The target was a PerC family transcriptional regulator from Escherichia coli, possibly a single domain of the full protein.

Target sequence: MIEDSKAFELEARGFYRRAAARWADVIMLVNSDEEREQAVKRRSACIRKVKGVTINRKTGKLQKFTGSHQSCTF

The binder was a nanobody of 125 residues, numbered sequentially along the chain rather than by an antibody convention.

Starting sequence: QVQLVESGGGSVQAGGSLRLSCAASGSISSIDNMGWFRQAPGKEREGVAALNTGDGRTYYADSVKGRFTVSLDNAKNTVYLQMNSLKPEDTALYYCAALELTRYSDGRSRVNDYWGQGTQVTVSA

A model of the two together, with the target as the first chain:
């Protein structure tokens, strides 16, 4: 399992846009397909958290997450 | 500890070429991958090209594929980025980066990365 302390710290602080950007750097630099796939999954999870919403597929309207997390201020 | 020093940046007209160099020094025997990133003013940093130092596999961003070539000189511990057919949108601060992975017996892989200070590339219309 791939671990990146910079991305983990950003995720722990709720800075998911920055964490996704960090995982994108890792994706570019890792040299195994398995570790790259793990990093891609981590980045996708961060992107979903940045949005904080989903689109209702039947109505096309936004639905918010019911959980709480700290948003990035930038 | 690894140090990376970029060079070769400068100003060039659209359609021109530049070659960037990234000299690596220090504890470089464990470096698995080296690559180039760029950041234009007001934009997020993006990966440009990368090279696996073991098997020589290369990766390119779609926006540079066919125009840029990354290569390695093992004797000099230097990675190059040959940039051809340059466009104004290639204007950015270009960073060299290197990565090593520490593998643990339990299957974890920890990222260690190193970055240069950056070299400016400016492409005039």
């Amino acid at each position: 399992m791939i671990e990146d302390s910079k991305a983990f710290e950003l995720e722990a602080r709720g800075f998911y846009r920055r964490a996704a950007a960090r995982w994108a750097d890792v994706i570019m630099l890792v040299n195994s397909d398995e570790e790259r796939e793990q990093a891609v999954k981590r980045r996708s999870a961060c992107i979903r958290k940045v949005k904080g919403v989903t689109i209702n597929r039947k109505t096309g309207k936004l639905q918010k997450f019911t959980g709480s997390h700290q948003s990035c201020t930038f | 500890q690894v140090q990376l020093v970029e060079s070769g940046g400068g100003s060039v007209q659209a359609g021109g070429s530049l070659r960037l160099s990234c000299a690596a020094s220090g504890s470089i025997s464990s470096i698995d991958n080296m690559g180039w990133f760029r950041q234009a003013p007001g934009k997020e940093r993006e990966g440009v090209a990368a090279l696996n130092t073991g098997d020589g596999r290369t990766y390119y961003a779609d926006s540079v594929k066919g125009r840029f070539t990354v290569s390695l000189d093992n004797a000099k511990n230097t990675v190059y980025l040959q940039m051809n057919s340059l466009k104004p949108e290639d204007t950015a601060l270009y960073y060299c980066a290197a990565l090593e992975l520490t593998r643990y017996s339990d299957g974890r892989s920890r990222v260690n990365d190193y970055w240069g200070q950056g070299t400016q590339v400016t492409v005039s219309a």

The site on the target comprised the N-terminal stretch from M1 to K6, the helical residues A21 to L29, the V30–N31–S32 loop, and D33, E35 and R36 in the next helix. All structures and effects on binding were computed, and none was measured. Each variant was made from the best design so far, called the baseline.

## Variant 1: L99→S

For the binder carrying L99→S in CDR3, predicted association was favored over the starting design. Leucine had only packed against target L29, whereas serine kept that contact and added a hydrogen bond to its backbone. Binder N33 moved its hydrogen bond from the L29 backbone to that of M28. Binder D32 and L101 gained contacts with target N31 and V30, while A50 and A97 lost packing. A small polar side chain probably let the binder settle against the end of the helix. This variant became the baseline.

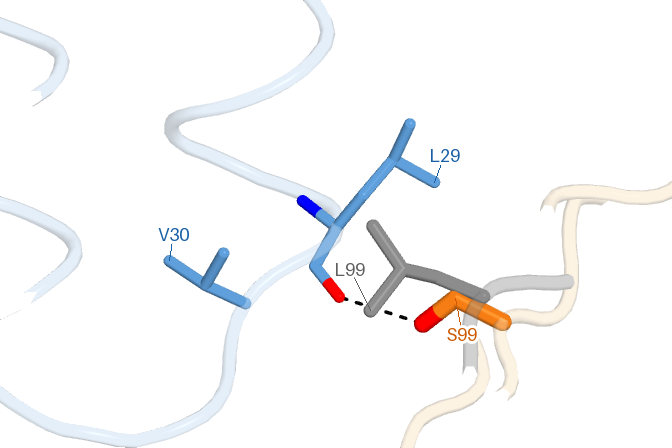
L99→S beside target L29 and V30, with the old side chain gray, the new one orange and target residues blue. Throughout, dashed lines are the polar contacts of just the one model drawn; the text counts only contacts that most of the models share.

## Variant 2: V111→Y

Predicted affinity following V111→Y turned out far lower. This CDR3 valine had rested against target L29, and with tyrosine the complex could not be modelled reliably. The aromatic ring may have been too large for the space.

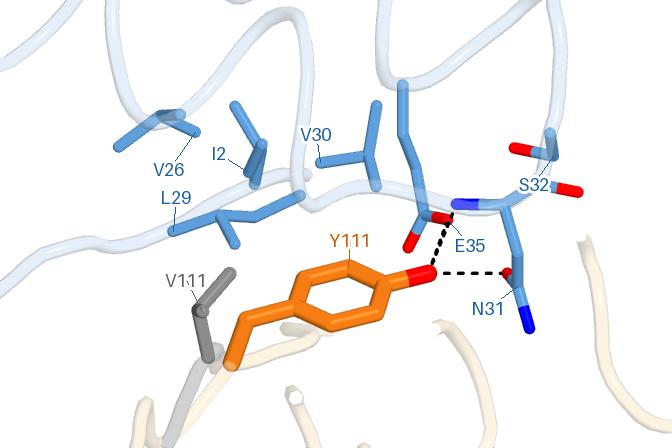
V111→Y with target I2, V26, L29 and the V30–S32 loop.

## Variant 3: G107→I

G107→I in CDR3 amounted to a large loss for predicted binding. The backbone hydrogen bond to target M1 survived, but binder R103 lost its hydrogen bond to N31 and its salt bridge with E35. Glycine allows backbone angles that branched residues resist, so isoleucine may have distorted the loop.

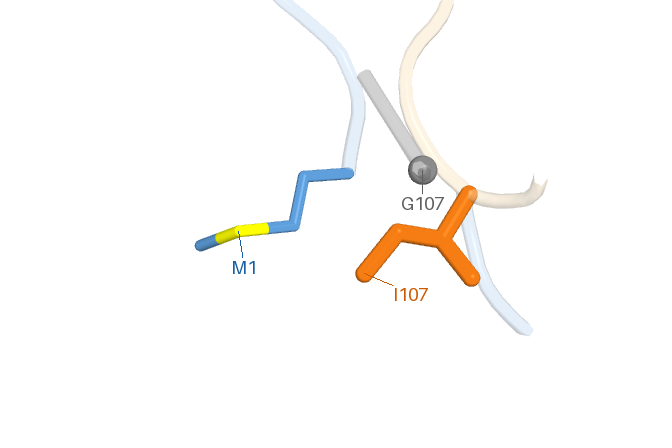
G107→I beside target M1.

## Variant 4: R108→Y

With R108→Y, the binder was expected to bind worse. The CDR3 arginine had packed against target E3 and formed a salt bridge with it. Tyrosine lay against both M1 and E3 but could not pair with the charge. Small gains at binder A50 and V111, set against a lost L101 contact, apparently did not compensate.

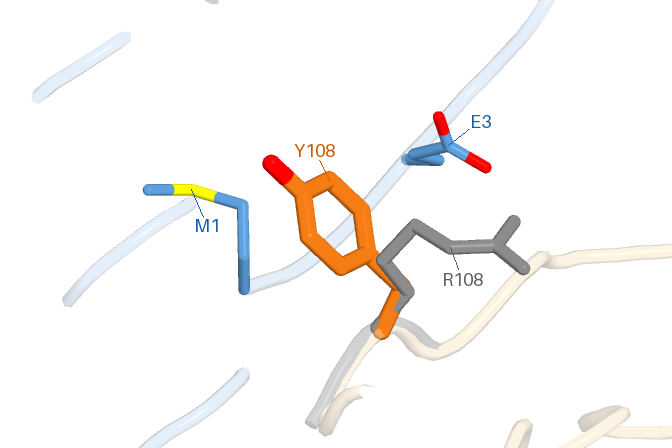
R108→Y beside target M1 and E3.

## Variant 5: R110→K

For the binder carrying R110→K in CDR3, predicted association was on par with the baseline. Arginine had only grazed target E3, while lysine packed against it, and binder R57 gained a salt bridge with target D33. Either basic residue seemed to suit this acidic neighbor, and the baseline kept arginine.

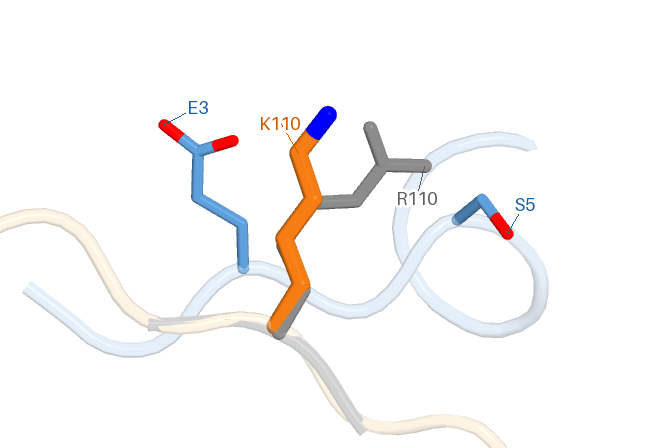
R110→K near target E3 and S5.

## Variant 6: A97→W

Computed affinity after A97→W was much lower. The alanine, at the base of CDR3, had made only slight contact with target L29. Tryptophan gave no dependable model of the complex, which suggested that a light contact did not mean room for a large ring.

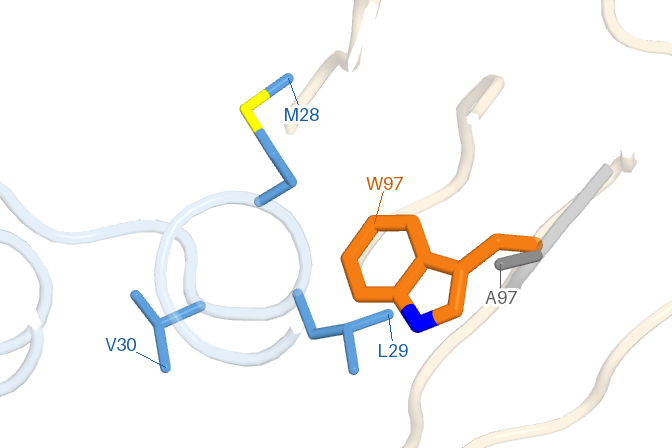
A97→W laid onto the baseline pose, with target M28, L29 and V30.

## Variant 7: D113→S

D113→S proved a severe setback for modelled binding. The CDR3 aspartate had formed salt bridges with target K6 and R22 and packed against L29. Serine managed only a hydrogen bond to R22. The binder shifted, and its D32, N33 and V111 each lost a contact. The negative charge probably anchored the pose between the two basic residues.

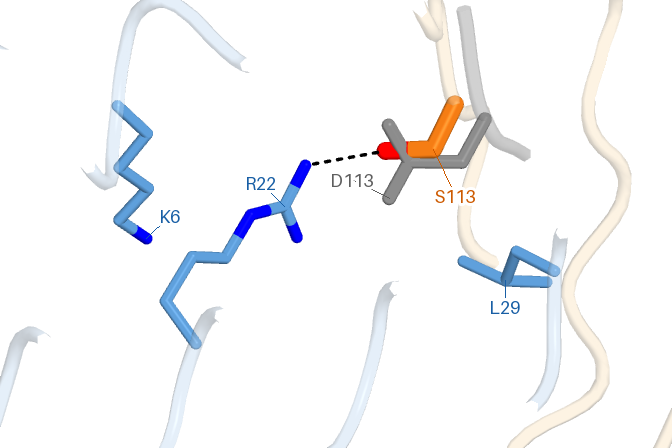
D113→S with target K6, R22 and L29.

## Variant 8: S109→D

With S109→D, the binder was predicted to bind far worse. The CDR3 serine had made backbone-to-backbone hydrogen bonds with target M1 and E3, plus a hydrogen bond to E35. No credible pose emerged for aspartate. Replacing a hydroxyl with a negative charge beside E35 plausibly turned attraction into repulsion.

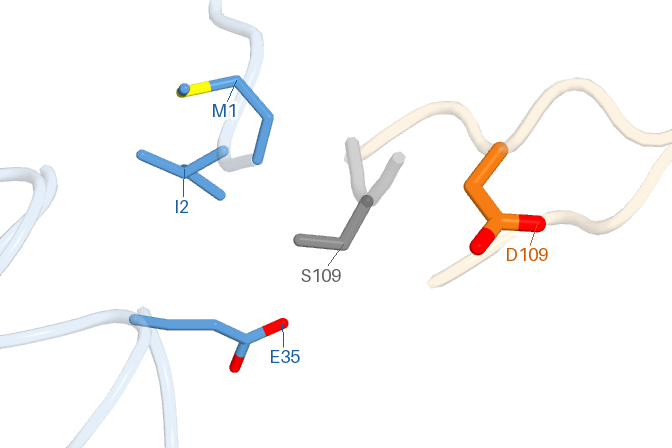
S109→D laid onto the baseline pose, with target M1, I2 and E35.

## Variant 9: D32→W

For the binder carrying D32→W in CDR1, computed association was disfavored relative to the baseline. The aspartate's backbone had hydrogen-bonded to target N31, whereas tryptophan merely packed against it. Binder N33 lost its bond to M28, and L101 lost its contacts with V30 and N31, although V111 gained contacts with I2 and E3. The bulky ring may have pushed the binder away from the target loop.

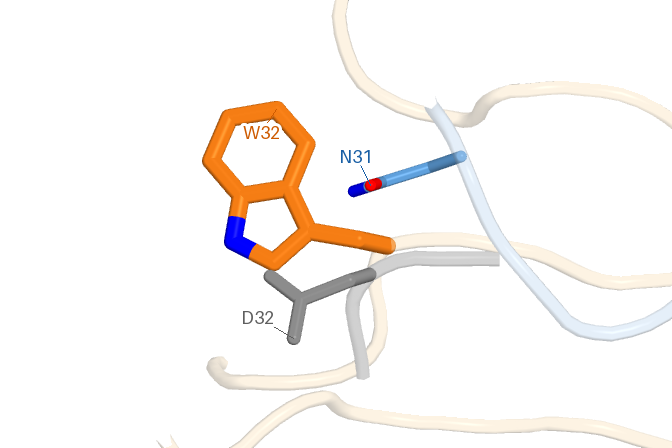
D32→W beside target N31.

## Variant 10: R108→I

Predicted affinity following R108→I fell sharply. Isoleucine could not reproduce the salt bridge to target E3, and no reliable complex was obtained. Both replacements at this position removed the positive charge. Isoleucine may have fared worse than tyrosine because it also lacked the reach to pack in arginine's place.

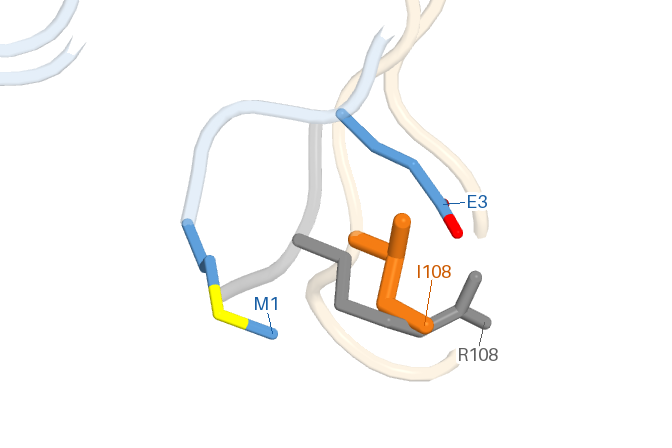
R108→I beside target M1 and E3.

## Variant 11: D32→P

D32→P counted as a loss for predicted binding. Proline, which has no backbone NH, gave up the hydrogen bond to target N31 and scarcely met that residue. Binder N33 switched its bond from M28 to L29, N52 gained one to N31, and V111 traded L29 for I2, while L101 lost contact with N31. As with tryptophan, losing the backbone bond seemed to outweigh the new contacts.

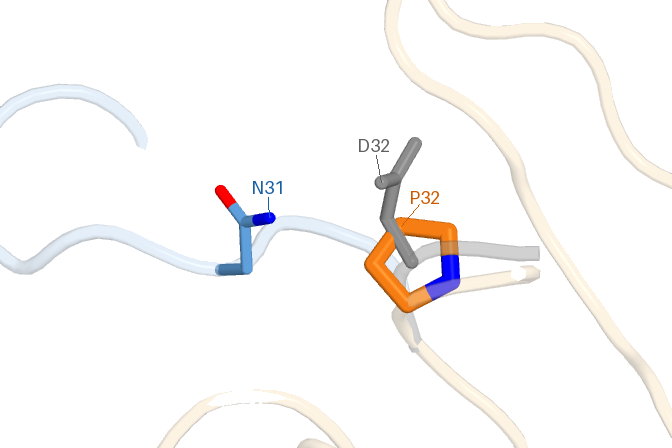
D32→P beside target N31.

## Variant 12: S109→T

With S109→T, the binder was expected to bind about equally well. Threonine preserved the backbone bonds to target M1 and E3 and the hydrogen bond to E35, and added packing against I2. The shared hydroxyl appeared to matter more than the extra methyl group. Serine stayed in the baseline.

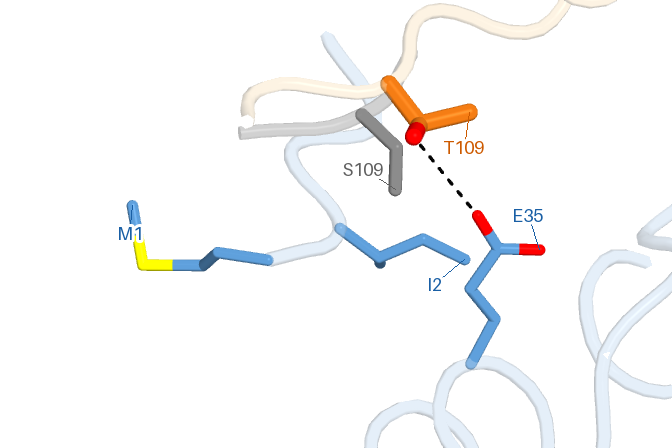
S109→T with target M1, I2 and E35.

## Variant 13: A97→K

For the binder carrying A97→K, predicted association was strongly disfavored. Lysine packed against target L29 more fully than alanine had, but brought a positive charge close to target R22. Binder W115 lost contact with D25 and R103 lost its bond to N31, though A50 regained M28. Together with the tryptophan result, this suggested a cramped position, with charge repulsion as an added cost for lysine.

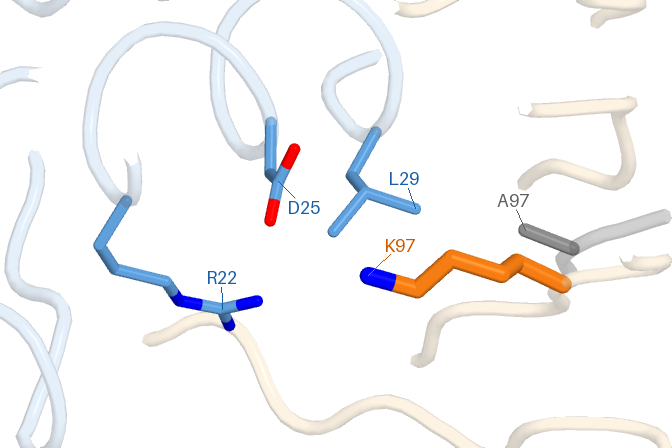
A97→K with target R22, D25 and L29.

## Variant 14: N33→F

Modelled affinity after N33→F was far lower. The CDR1 asparagine had hydrogen-bonded to the backbone of target M28 and packed against N31. Phenylalanine yielded no trustworthy pose, probably because its ring was both larger and unable to supply that bond.

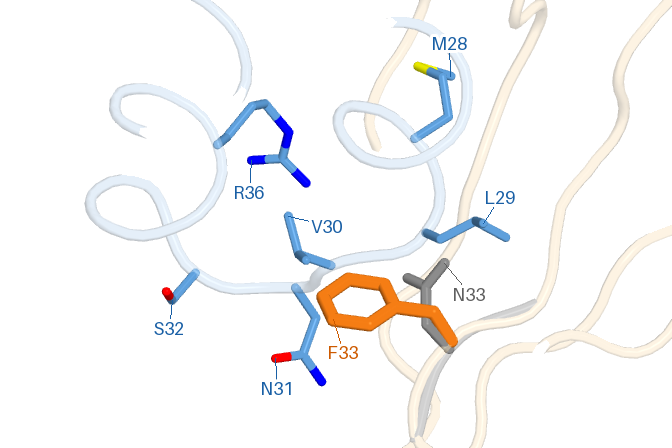
N33→F laid onto the baseline pose, with target M28 to S32 and R36.

## Variant 15: S109→E

S109→E was a heavy loss for computed binding. Like aspartate, glutamate removed the hydroxyl that had bonded to target E35, and the complex could not be placed with confidence. With both acids rejected and threonine tolerated, the position appeared to need a small, neutral hydrogen-bond donor.

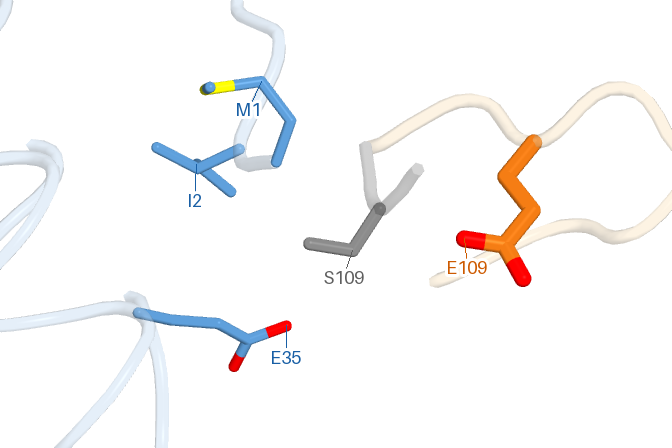
S109→E laid onto the baseline pose, with target M1, I2 and E35.

## Variant 16: D32→N

With D32→N, the binder was predicted to bind better. Asparagine kept the backbone hydrogen bond to target N31. Binder N33 now bonded to the backbones of both M28 and L29, and W115 gained packing against L29 as S99 lost its own. Tryptophan and proline had also removed the charge, so neutrality alone could not explain the gain. Asparagine may have helped by shedding the charge while keeping aspartate's shape and backbone bond. The replacement was retained.

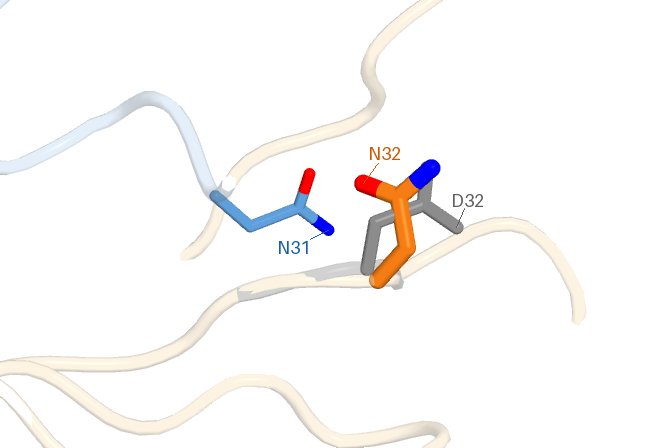
D32→N beside target N31.

The best design overall carried D32→N/L99→S. Its predicted binding was far better than that of the starting design, although the modelled interface was only moderately confident.

Final sequence: QVQLVESGGGSVQAGGSLRLSCAASGSISSINNMGWFRQAPGKEREGVAALNTGDGRTYYADSVKGRFTVSLDNAKNTVYLQMNSLKPEDTALYYCAASELTRYSDGRSRVNDYWGQGTQVTVSA

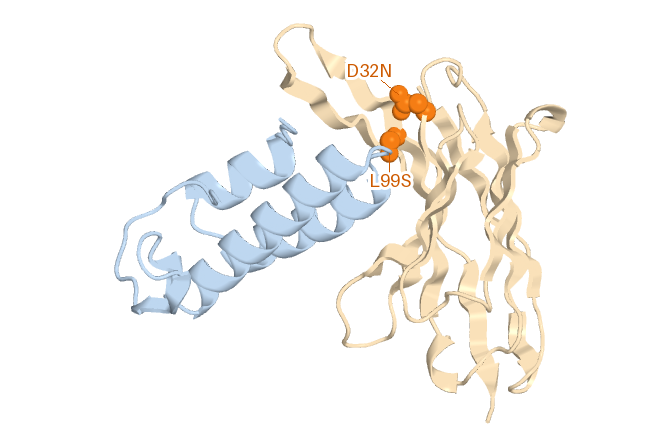
The final complex, with the target pale blue, the binder pale orange and the side chains that differ from the start as orange spheres.

The predictions favored a binder that met the target's M28–N31 segment with compact polar residues: asparagine at binder positions 32 and 33, and serine at 99. Around target L29 they favored keeping the small A97 and V111. Framework F37 and W115 also packed there and R45 paired with target D25, although these three were never varied.

Along the target's N-terminus, the predictions favored glycine at binder position 107, arginine at 108 to pair with E3, and serine or threonine at 109 to bond with E35. Position 110 accepted arginine or lysine, while 113 was better served by aspartate, bridging target K6 and R22, than by serine. The changes to avoid were large aromatic rings at binder positions 32, 33, 97 and 111, proline at 32, isoleucine at 107, loss of charge at 108 or 113, and like charges placed beside target E35 or R22.